The starting design is an antibody Fv modelled against a DinB-like domain-containing protein from a Vulcanimicrobiota bacterium. Its heavy-chain CDR-H1 and CDR-H2 rest against the target's helices, CDR-H3 reaches between a loop and a charged helix, and the light chain lies along that loop. All structures and rankings here are computed, and none has been tested experimentally.

Target sequence: MSAARARARRYGLRVVFADLGDWAACELLAEYDARNREIRVNRRVAGSLRGTELRRFVDLAVAHELYHHREAIGEVRRLEKRSEREAAADAFALTVVALQ

Starting design: VH: QVQLVQSGAEVKKPGASVKVSCKASGYTFIFKDISWVRQAPGQGIEWMGWILWFIDKTNYAQKVQGRVTMTTDRSTSTAYMDLRSLRSDDTAVYYCARWLLKTGKEDDDEYNKVVWGQGTTVTVSS VL: DVVMTQSPLSLPVTLGQPASISCRSSQSVVSSYGNNFLNWFQQRPGQSPRRLIYKASNRDSGVPDRFSGSGSGTDFTLKISRVEAEDVGFYYCMQNRQQHWTFGGGTKVEIK

Predicted starting complex, target first:
């Protein structure tokens, strides 16, 4: 189990693969669903990847969406602009993936 | 606030190669693609391909498949497009563009912008 | 690849008058979730392209509201309600529904 998925599990989040649409530019790679306590990874993107590419995508996407759960539960401050929040989520994801 | 700065103009002979760089500054994002297009003199825009920054996966236009390689260097925030076996009809201005890939459903001003490099003129002549 | 066909190729317009540009795709650019992956770009003389419209009808941030996009499936339109001098240049439609992206041939807008 990757570090990203292990962390999500400790927060009580499920990681699922769902059809979130086409993954070309401007499509959805992943999303966090607070109501269902789950992180959804786009099955179309995952299905187009193999090996190391697939593992890296899933780990980065899960860690990125876990950051948004941390925002939702107040563990980290929710910054005002979305671009700032996404940059923080990306920074967190890189940190999590680098530890594994 | 994100900028893409491309390398300078190149003059090449047929059969040579050219490698154009595209350096990003400003916000650091991992979920993005770097797309490359070109525009021959007096012509429209032709898509050459894209590279996904976070996994280095590429997709190339059929017309340049086999002659092009797109890469990234994350330590310098730079993407590269290497076009080999140059011909006179490769004479064009080459542009890089950054597209953000979505990890949520909201749209927002800075997140959704497509950012373009300033262009790199490549002239192929004998 | 999806062929994108624009008309007209050249569009002289009187300042302050409307302009309309058509784009037709050889295949549907609609995703399974109903999104039209059709973009409109503007390229002013001597400049890099700039996206005006994404997903057929959404204006990018900072794009004046005189620009609007419409259509679905294979037929799309960009409208400029009142052409200004700064709108001179080329306009391109582009689909990113497929992994191989394609642009239309372009429409030159000029003041007459």
């Amino acid at each position: 189990m990757s570090a990203a998925r292990a962390r999500a599990r400790r927060y009580g989040l499920r990681v699922v693969f769902a059809d979130l649409g086409d993954w070309a530019a401007c499509e959805l790679l992943a999303e966090y669903d607070a109501r269902n306590r789950e992180i959804r990874v786009n099955r179309r993107v995952a299905g187009s990847l193999r090996g190391t590419e697939l593992r890296r995508f899933v780990d980065l996407a899960v860690a990125h969406e876990l950051y948004h759960h941390r925002e939702a539960i107040g563990e980290v401050r929710r910054l005002e602009k979305r671009s700032e929040r996404e940059a923080a989520a990306d920074a967190f994801a890189l940190t999590v993936v680098a530890l594994q | 606030q994100v900028q893409l700065v491309q390398s300078g103009a190149e003059v090449k002979k047929p059969g040579a190669s050219v490698k154009v760089s595209c350096k990003a500054s400003g916000y650091t994002f991992i979920f993005k693609d770097i797309s490359w297009v070109r525009q021959a003199p007096g012509q429209g825009i032709e898509w050459m391909g894209w590279i996904l920054w976070f996994i280095d996966k590429t997709n190339y236009a059929q017309k340049v498949q086999g002659r092009v390689t797109m890469t990234t260097d994350r330590s310098t925030s730079t993407a590269y497009m290497d076009l080999r076996s140059l011909r006179s009809d490769d004479t064009a201005v080459y542009y890089c563009a950054r597209w953000l890939l979505k990890t949520g459903k909201e749209d927002d001003d800075e997140y959704n912008k497509v950012v373009w490099g300033q262009g790199t003129t490549v002239t192929v002549s004998s | 690849d999806v062929v994108m066909t624009q008309s007209p190729l050249s569009l002289p317009v009187t300042l302050g008058q409307p302009a309309s540009i058509s784009c037709r795709s050889s295949q549907s650019v609609v995703s399974s979730y109903g999104n039209n992956f059709l973009n409109w770009f503007q390229q002013r003389p001597g400049q890099s392209p700039r996206r005006l419209i994404y997903k057929a009808s959404n204006r990018d941030s900072g794009v004046p509201d005189r620009f609007s996009g419409s259509g679905s499936g294979t037929d799309f339109t960009l409208k400029i309600s009142r052409v200004e001098a700064e709108d001179v240049g080329f306009y391109y439609c582009m689909q990113n529904r497929q992994q191989h992206w394609t642009f239309g041939g372009g429409t030159k807008v000029e003041i007459k």

Numbering is sequential along each chain. Each variant is compared with the best design so far, called the parent.

## Heavy-chain I55D and D108Q

What happens when heavy-chain I55D is paired with D108Q? In CDR-H2, I55 lies against target L49, E53, R56 and F57, while D108 in CDR-H3 contacts target R82 and hydrogen-bonds to the S83 backbone.

The variant ranks far worse, with no reliable placement on the target. A carboxylate beside greasy side chains and E53 is a plausible cause, though either replacement could contribute.

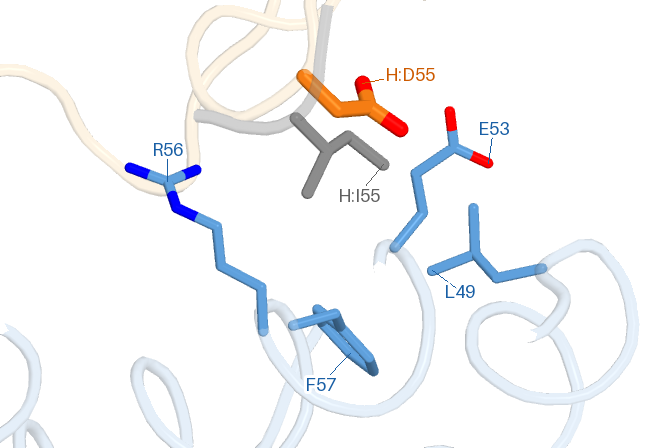
Heavy-chain I55D with target L49, E53, R56 and F57, showing the old side chain in gray, the new in orange and the target in blue. Each close-up shows one of several predicted models, with close polar atoms joined by dashes; the text goes by what most predictions agree on, which may be fewer bonds.

## Heavy-chain I30R and light-chain W101V

How do heavy-chain I30R and light-chain W101V fare? In CDR-H1, I30 nestles against target L60, D90 and L94, its backbone hydrogen-bonding to D90. Light-chain W101 touches target A25.

The modelled interface deteriorates sharply and the antibody shifts. The arginine only grazes D90 and L94, and the valine finds no lasting partner. Losing nonpolar contact at both sites probably loosens the fit.

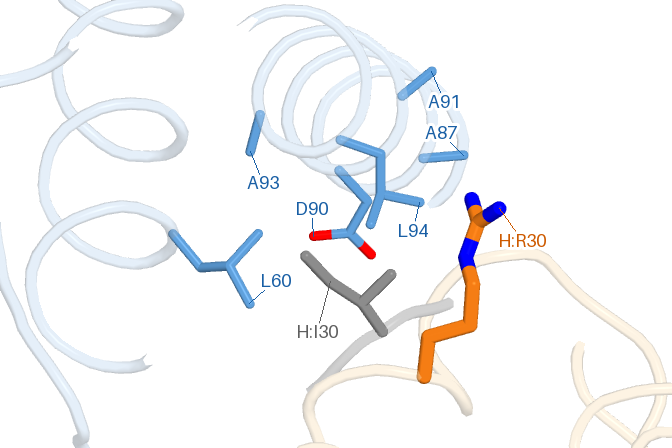
Heavy-chain I30R near target L60, D90 and L94.

## Heavy-chain K57I

What does heavy-chain K57I do alone? The lysine rests on target W23 and L49.

It ranks worse. Isoleucine keeps L49 but loses W23, and nearby heavy-chain F54 and I55 lose contacts too. A short, branched side chain may fit this spot less well than a long, flexible one.

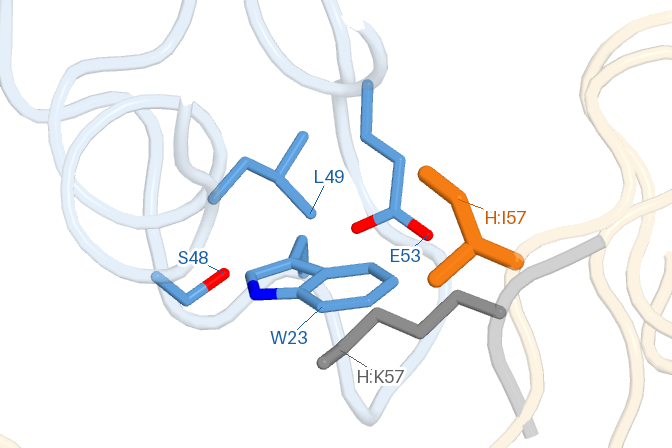
Heavy-chain K57I with target W23, S48, L49 and E53.

## Heavy-chain L52K and E106Q

What comes of heavy-chain L52K with E106Q? L52 touches target W23. E106 forms a salt bridge with target R85 and meets R82 through close contact and a backbone hydrogen bond.

The ranking holds about level, and the parent stays. K52 has no stable contact and Q106 keeps only the backbone bond, suggesting that the lost side-chain interactions are dispensable here.

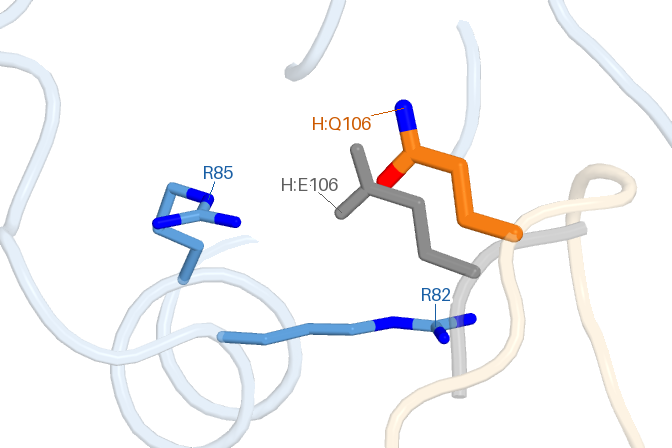
Heavy-chain E106Q with target R82 and R85.

## Heavy-chain Y111F

Does the hydroxyl removed by heavy-chain Y111F matter? This CDR-H3 tyrosine leans on target R82 and E86.

The modelled interface improves, and this becomes the parent. Phenylalanine keeps those contacts and adds target S83. The hydroxyl had no hydrogen bond to the target, so a plain ring may serve at least as well.

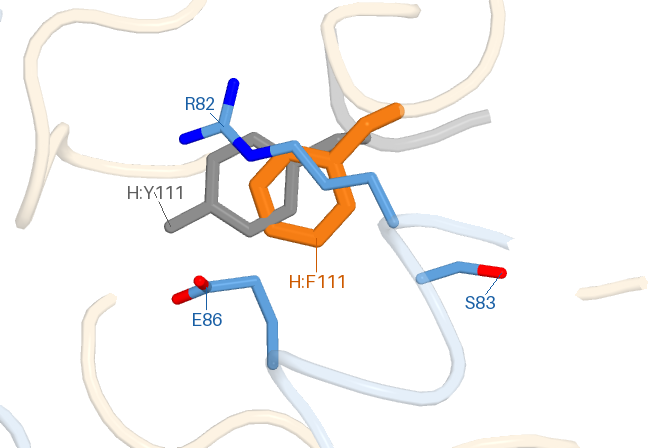
Heavy-chain Y111F with target R82, S83 and E86.

## Heavy-chain I30F and E106W

How does the interface take the aromatic pair heavy-chain I30F and E106W? I30 sits against target L60, D90 and L94, and in this parent E106 makes salt bridges with target R78, R82 and R85.

The variant ranks far worse. F30 keeps the same neighbours but loses the backbone bond to D90, W106 only rests on R82, and heavy-chain F29 leaves its helix. Since E106Q was tolerated in its pairing, bulk seems a likelier problem than lost charge.

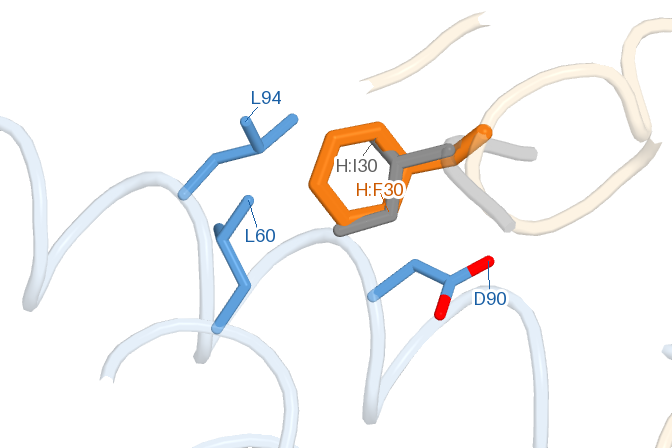
Heavy-chain I30F with target L60, D90 and L94.

## Heavy-chain I30E and I55S

What if heavy-chain I30E and I55S make two isoleucines polar? I30 covers target L60, D90 and L94, and I55 covers L49, E53, R56 and F57.

The ranking falls steeply, and no dependable binding position emerges. Stripping cover from both greasy patches, while putting an acid beside D90, is the likely reason.

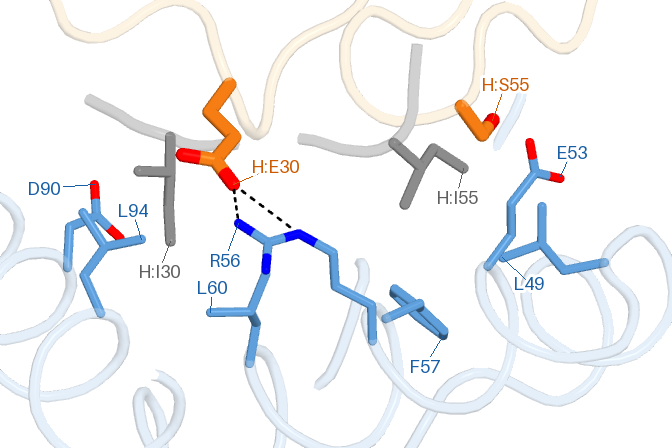
Heavy-chain I30E and I55S with target L49, E53, R56, F57, L60, D90 and L94.

## Heavy-chain K102Q and F111Y

Where does heavy-chain K102Q lead alongside F111Y? K102 touches target L28 and pairs backbone to backbone with L29, while F111 meets target R82, S83 and E86.

This pair ranks worse. Q102 contacts L28 and L29 and bonds to the target A30 backbone, but the backbone pairing disappears. Y111 keeps the ring's contacts, while heavy-chain F29, F54 and I55 lose some. Neither replacement can be singled out.

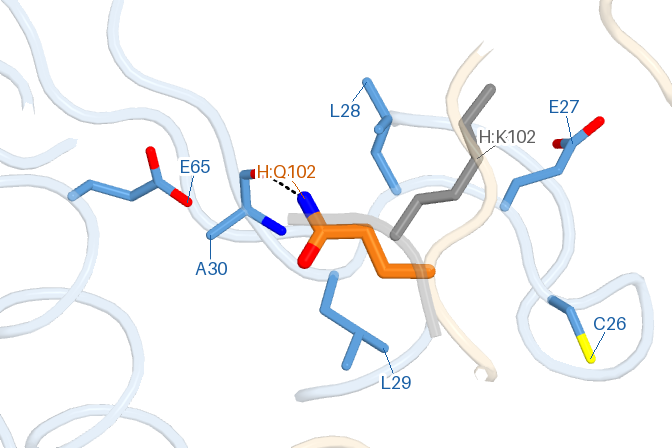
Heavy-chain K102Q with target E27, L28, L29 and A30.

## Heavy-chain F31Y and K105R

What follows from heavy-chain F31Y plus K105R? F31 sits among target L29, L60, A61 and H64. K105 touches target L28, forms a salt bridge with E31 and lies near the like-charged R40.

The modelled interface deteriorates badly. Y31 retains its neighbours and R105 keeps the salt bridge, though not L28. The contacts explain little, but a hydroxyl in a largely nonpolar pocket could be costly.

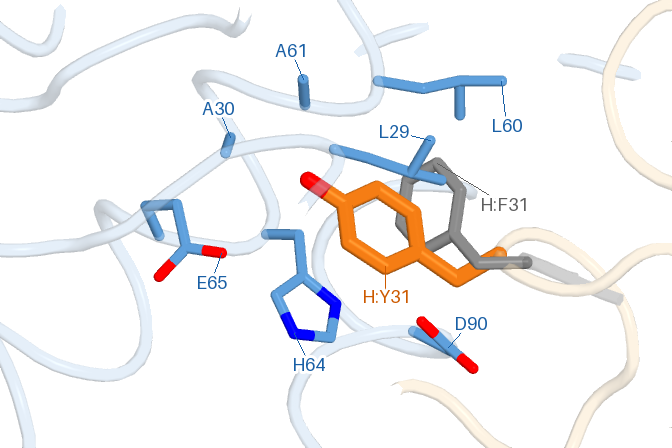
Heavy-chain F31Y with target L29, L60, A61 and H64.

## Heavy-chain K102Q and K105R

How do heavy-chain K102Q and K105R behave together? Both lysines touch target L28, with K102 bonded to the L29 backbone and K105 bridging to E31.

Together they rank better and are carried forward. Q102 pairs with the backbone of target E27 as well as L29, while R105 lies against L28 and E31 and keeps the salt bridge. The pair probably grips this stretch more closely, which also points suspicion at F31Y in the previous variant.

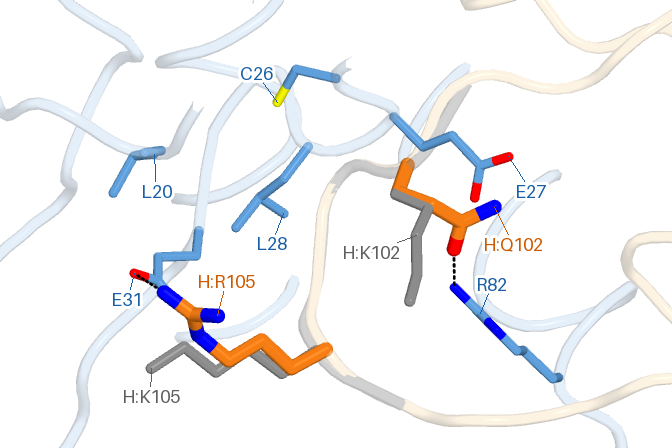
Heavy-chain K102Q and K105R with target E27, L28 and E31.

## Heavy-chain Q102G

What does heavy-chain Q102G reveal about the side chain here? Q102 lies against target E27 and L28, with backbone bonds to E27 and L29.

The result ranks far worse. Glycine merely brushes target C26, E27 and L28, and the backbone bonds vanish. The side chain probably helps hold the loop in register, whereas glycine lets it wander.

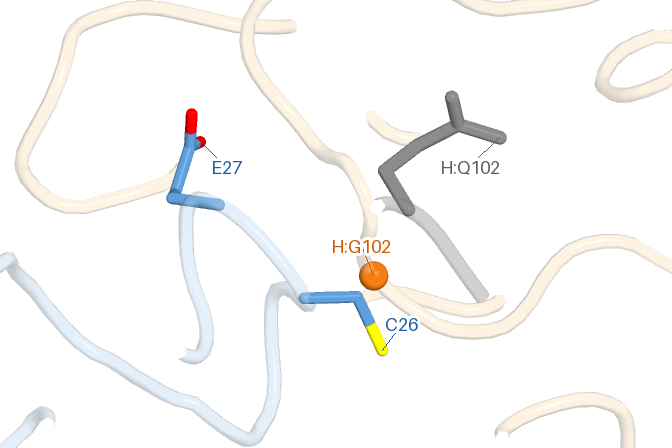
Heavy-chain Q102G with target C26 and E27, the old binder overlaid on the new pose.

## Heavy-chain D33V and light-chain Y33F

What is the effect of heavy-chain D33V with light-chain Y33F? The aspartate has no persistent target contact. The CDR-L1 tyrosine touches target L20 and G21 and hydrogen-bonds to the D19 backbone.

The modelled interface improves, giving a new parent. F33 lies across D19, L20 and G21, and light-chain N35 gains a hydrogen bond to target E27. V33 also stays clear of the target but might act indirectly, so the credit cannot be divided.

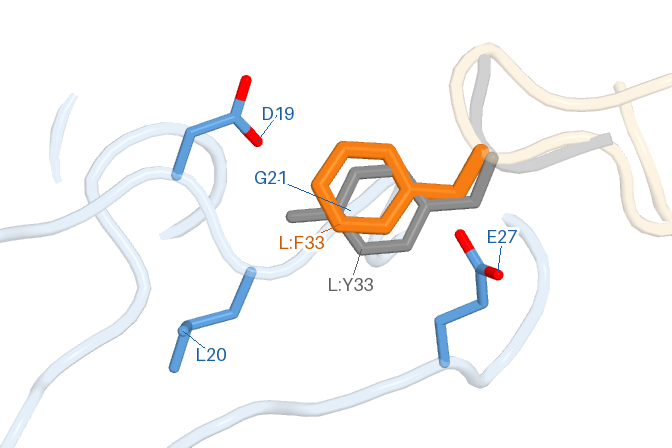
Light-chain Y33F with target D19, L20, G21 and E27.

## Heavy-chain F111Y

What does heavy-chain F111Y do by itself in this parent? The phenylalanine rests on target R82, S83 and E86.

The ranking barely moves, and F111 stays. Tyrosine makes the same contacts, so phenylalanine's earlier advantage seems to depend on its surroundings.

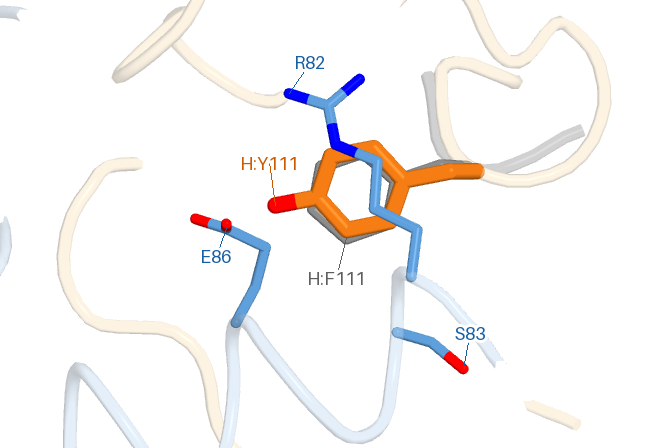
Heavy-chain F111Y with target R82, S83 and E86.

## Heavy-chain Y27H and R105S

How do heavy-chain Y27H and R105S compare with the parent? Y27 touches target E84 and A87, and R105 holds target L28 and E31.

They rank worse. H27 hardly reaches A87, S105 loses hold of the target, and heavy-chain Q102 lets go of target E27. Both smaller side chains probably fall short of their partners.

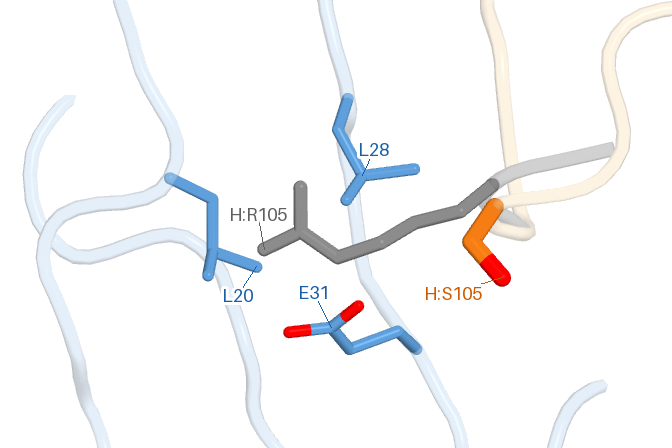
Heavy-chain R105S with target L20, L28 and E31.

## Light-chain N96L

What changes with light-chain N96L? This CDR-L3 asparagine only skims target A24, A25 and C26.

The modelled interface is about as good as before, so the parent stands. Leucine settles on A25, but heavy-chain Q102 loses its bond to target E27 and light-chain W101 loses C26. The gain and losses may cancel.

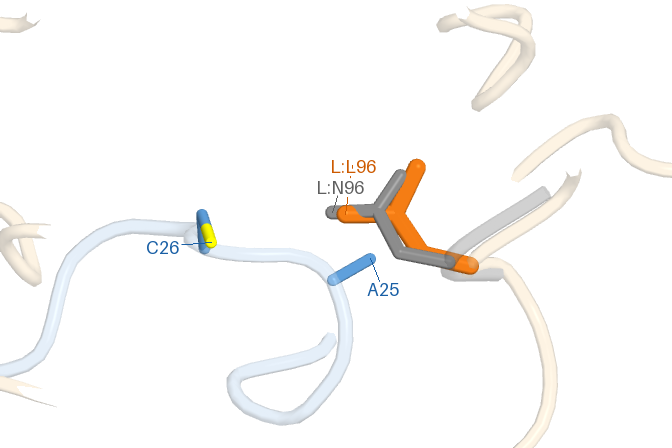
Light-chain N96L with target A25 and C26.

## Heavy-chain F54L

How does heavy-chain F54L, trading a ring for a branch, turn out? F54 contacts target L29 and F57, and its backbone bonds to R56.

The modelled interface deteriorates. Leucine keeps the backbone bond but touches target L60 instead, and heavy-chain Q102 loses target E27. The ring's reach and flat face probably suit L29 and F57 better.

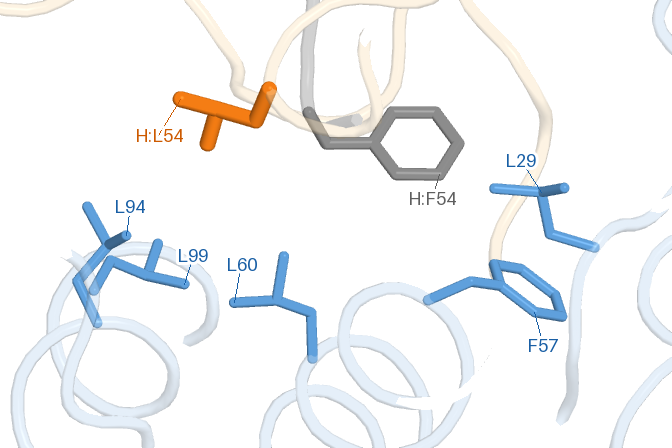
Heavy-chain F54L with target L29, F57 and L60.

## Heavy-chain L101P and E106I

What results from heavy-chain L101P and E106I? L101 touches target C26 and L29, while E106 engages target R82 and R85.

This variant ranks far worse. P101 keeps only L29, and I106 scarcely meets R82. Heavy-chain Q102 loses its bond to target L29, and heavy-chain T103 its bond to target H64. Proline may distort CDR-H3, although its effect is not isolated.

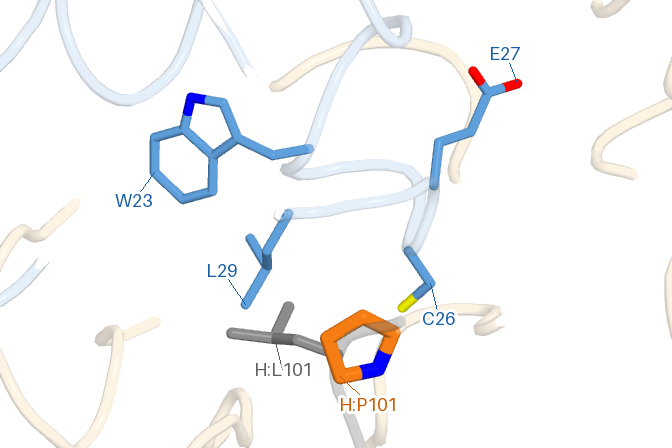
Heavy-chain L101P with target W23, C26, E27 and L29.

## Heavy-chain L101Y

What about heavy-chain L101Y, which puts a ring where leucine meets target C26 and L29?

It ranks about the same and is not kept. Tyrosine adds contact with target W23 and a hydrogen bond to its backbone, but heavy-chain Q102 swaps its backbone pairing from target E27 and L29 to C26. One arrangement apparently substitutes for the other.

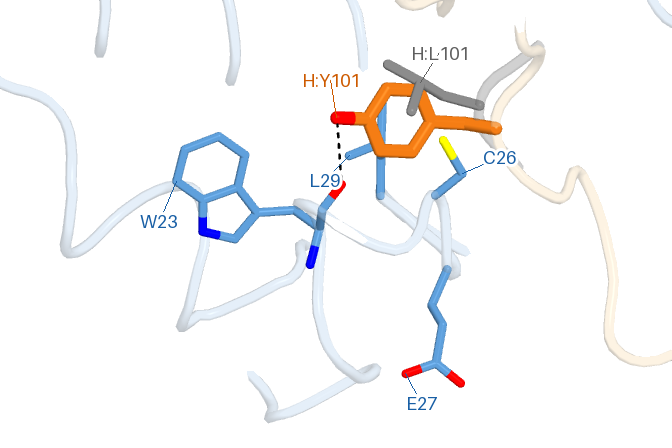
Heavy-chain L101Y with target W23, C26, E27 and L29.

## The resulting design

The best design overall carries heavy-chain D33V, K102Q, K105R and Y111F with light-chain Y33F. It ranks far better than the start, and its interface is predicted with confidence.

Final design: VH: QVQLVQSGAEVKKPGASVKVSCKASGYTFIFKVISWVRQAPGQGIEWMGWILWFIDKTNYAQKVQGRVTMTTDRSTSTAYMDLRSLRSDDTAVYYCARWLLQTGREDDDEFNKVVWGQGTTVTVSS VL: DVVMTQSPLSLPVTLGQPASISCRSSQSVVSSFGNNFLNWFQQRPGQSPRRLIYKASNRDSGVPDRFSGSGSGTDFTLKISRVEAEDVGFYYCMQNRQQHWTFGGGTKVEIK

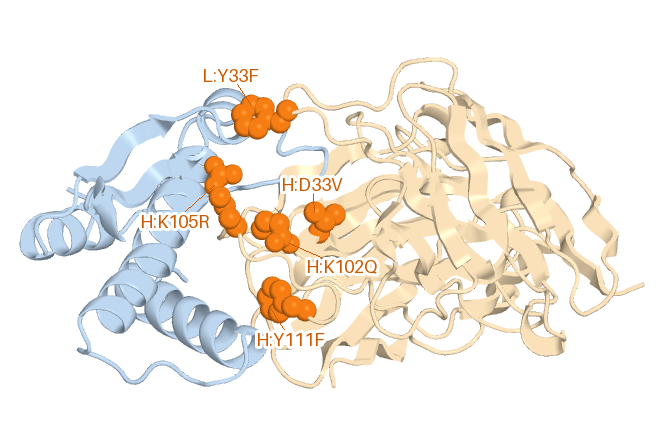
The final complex, with the target pale blue, the binder pale orange and side chains that differ from the start as orange spheres.

## What this target wants

The predictions favor nonpolar cover over the target's L29, L49, F57, L60 and L94, supplied by heavy-chain I30, F31, F54 and I55. Variants with polar replacements at 30, 31 or 55 all do badly, though each carries a second change. Single replacements support a ring at heavy-chain 54 and lysine over isoleucine at 57.

Along target E27 to E31, the models favor backbone pairing from heavy-chain Q102 together with R105 reaching E31. They also favor an aromatic at heavy-chain 111 against target R82, S83 and E86, and light-chain F33 over target D19 to G21, in company with heavy-chain V33.

Heavy-chain 52 and light-chain 96 appear more forgiving, as do glutamine at heavy-chain 106 and tyrosine at 101. The predictions argue against glycine at heavy-chain 102 and, less certainly, against proline at 101, large hydrophobic residues at 106 and shorter side chains at 27 and 105.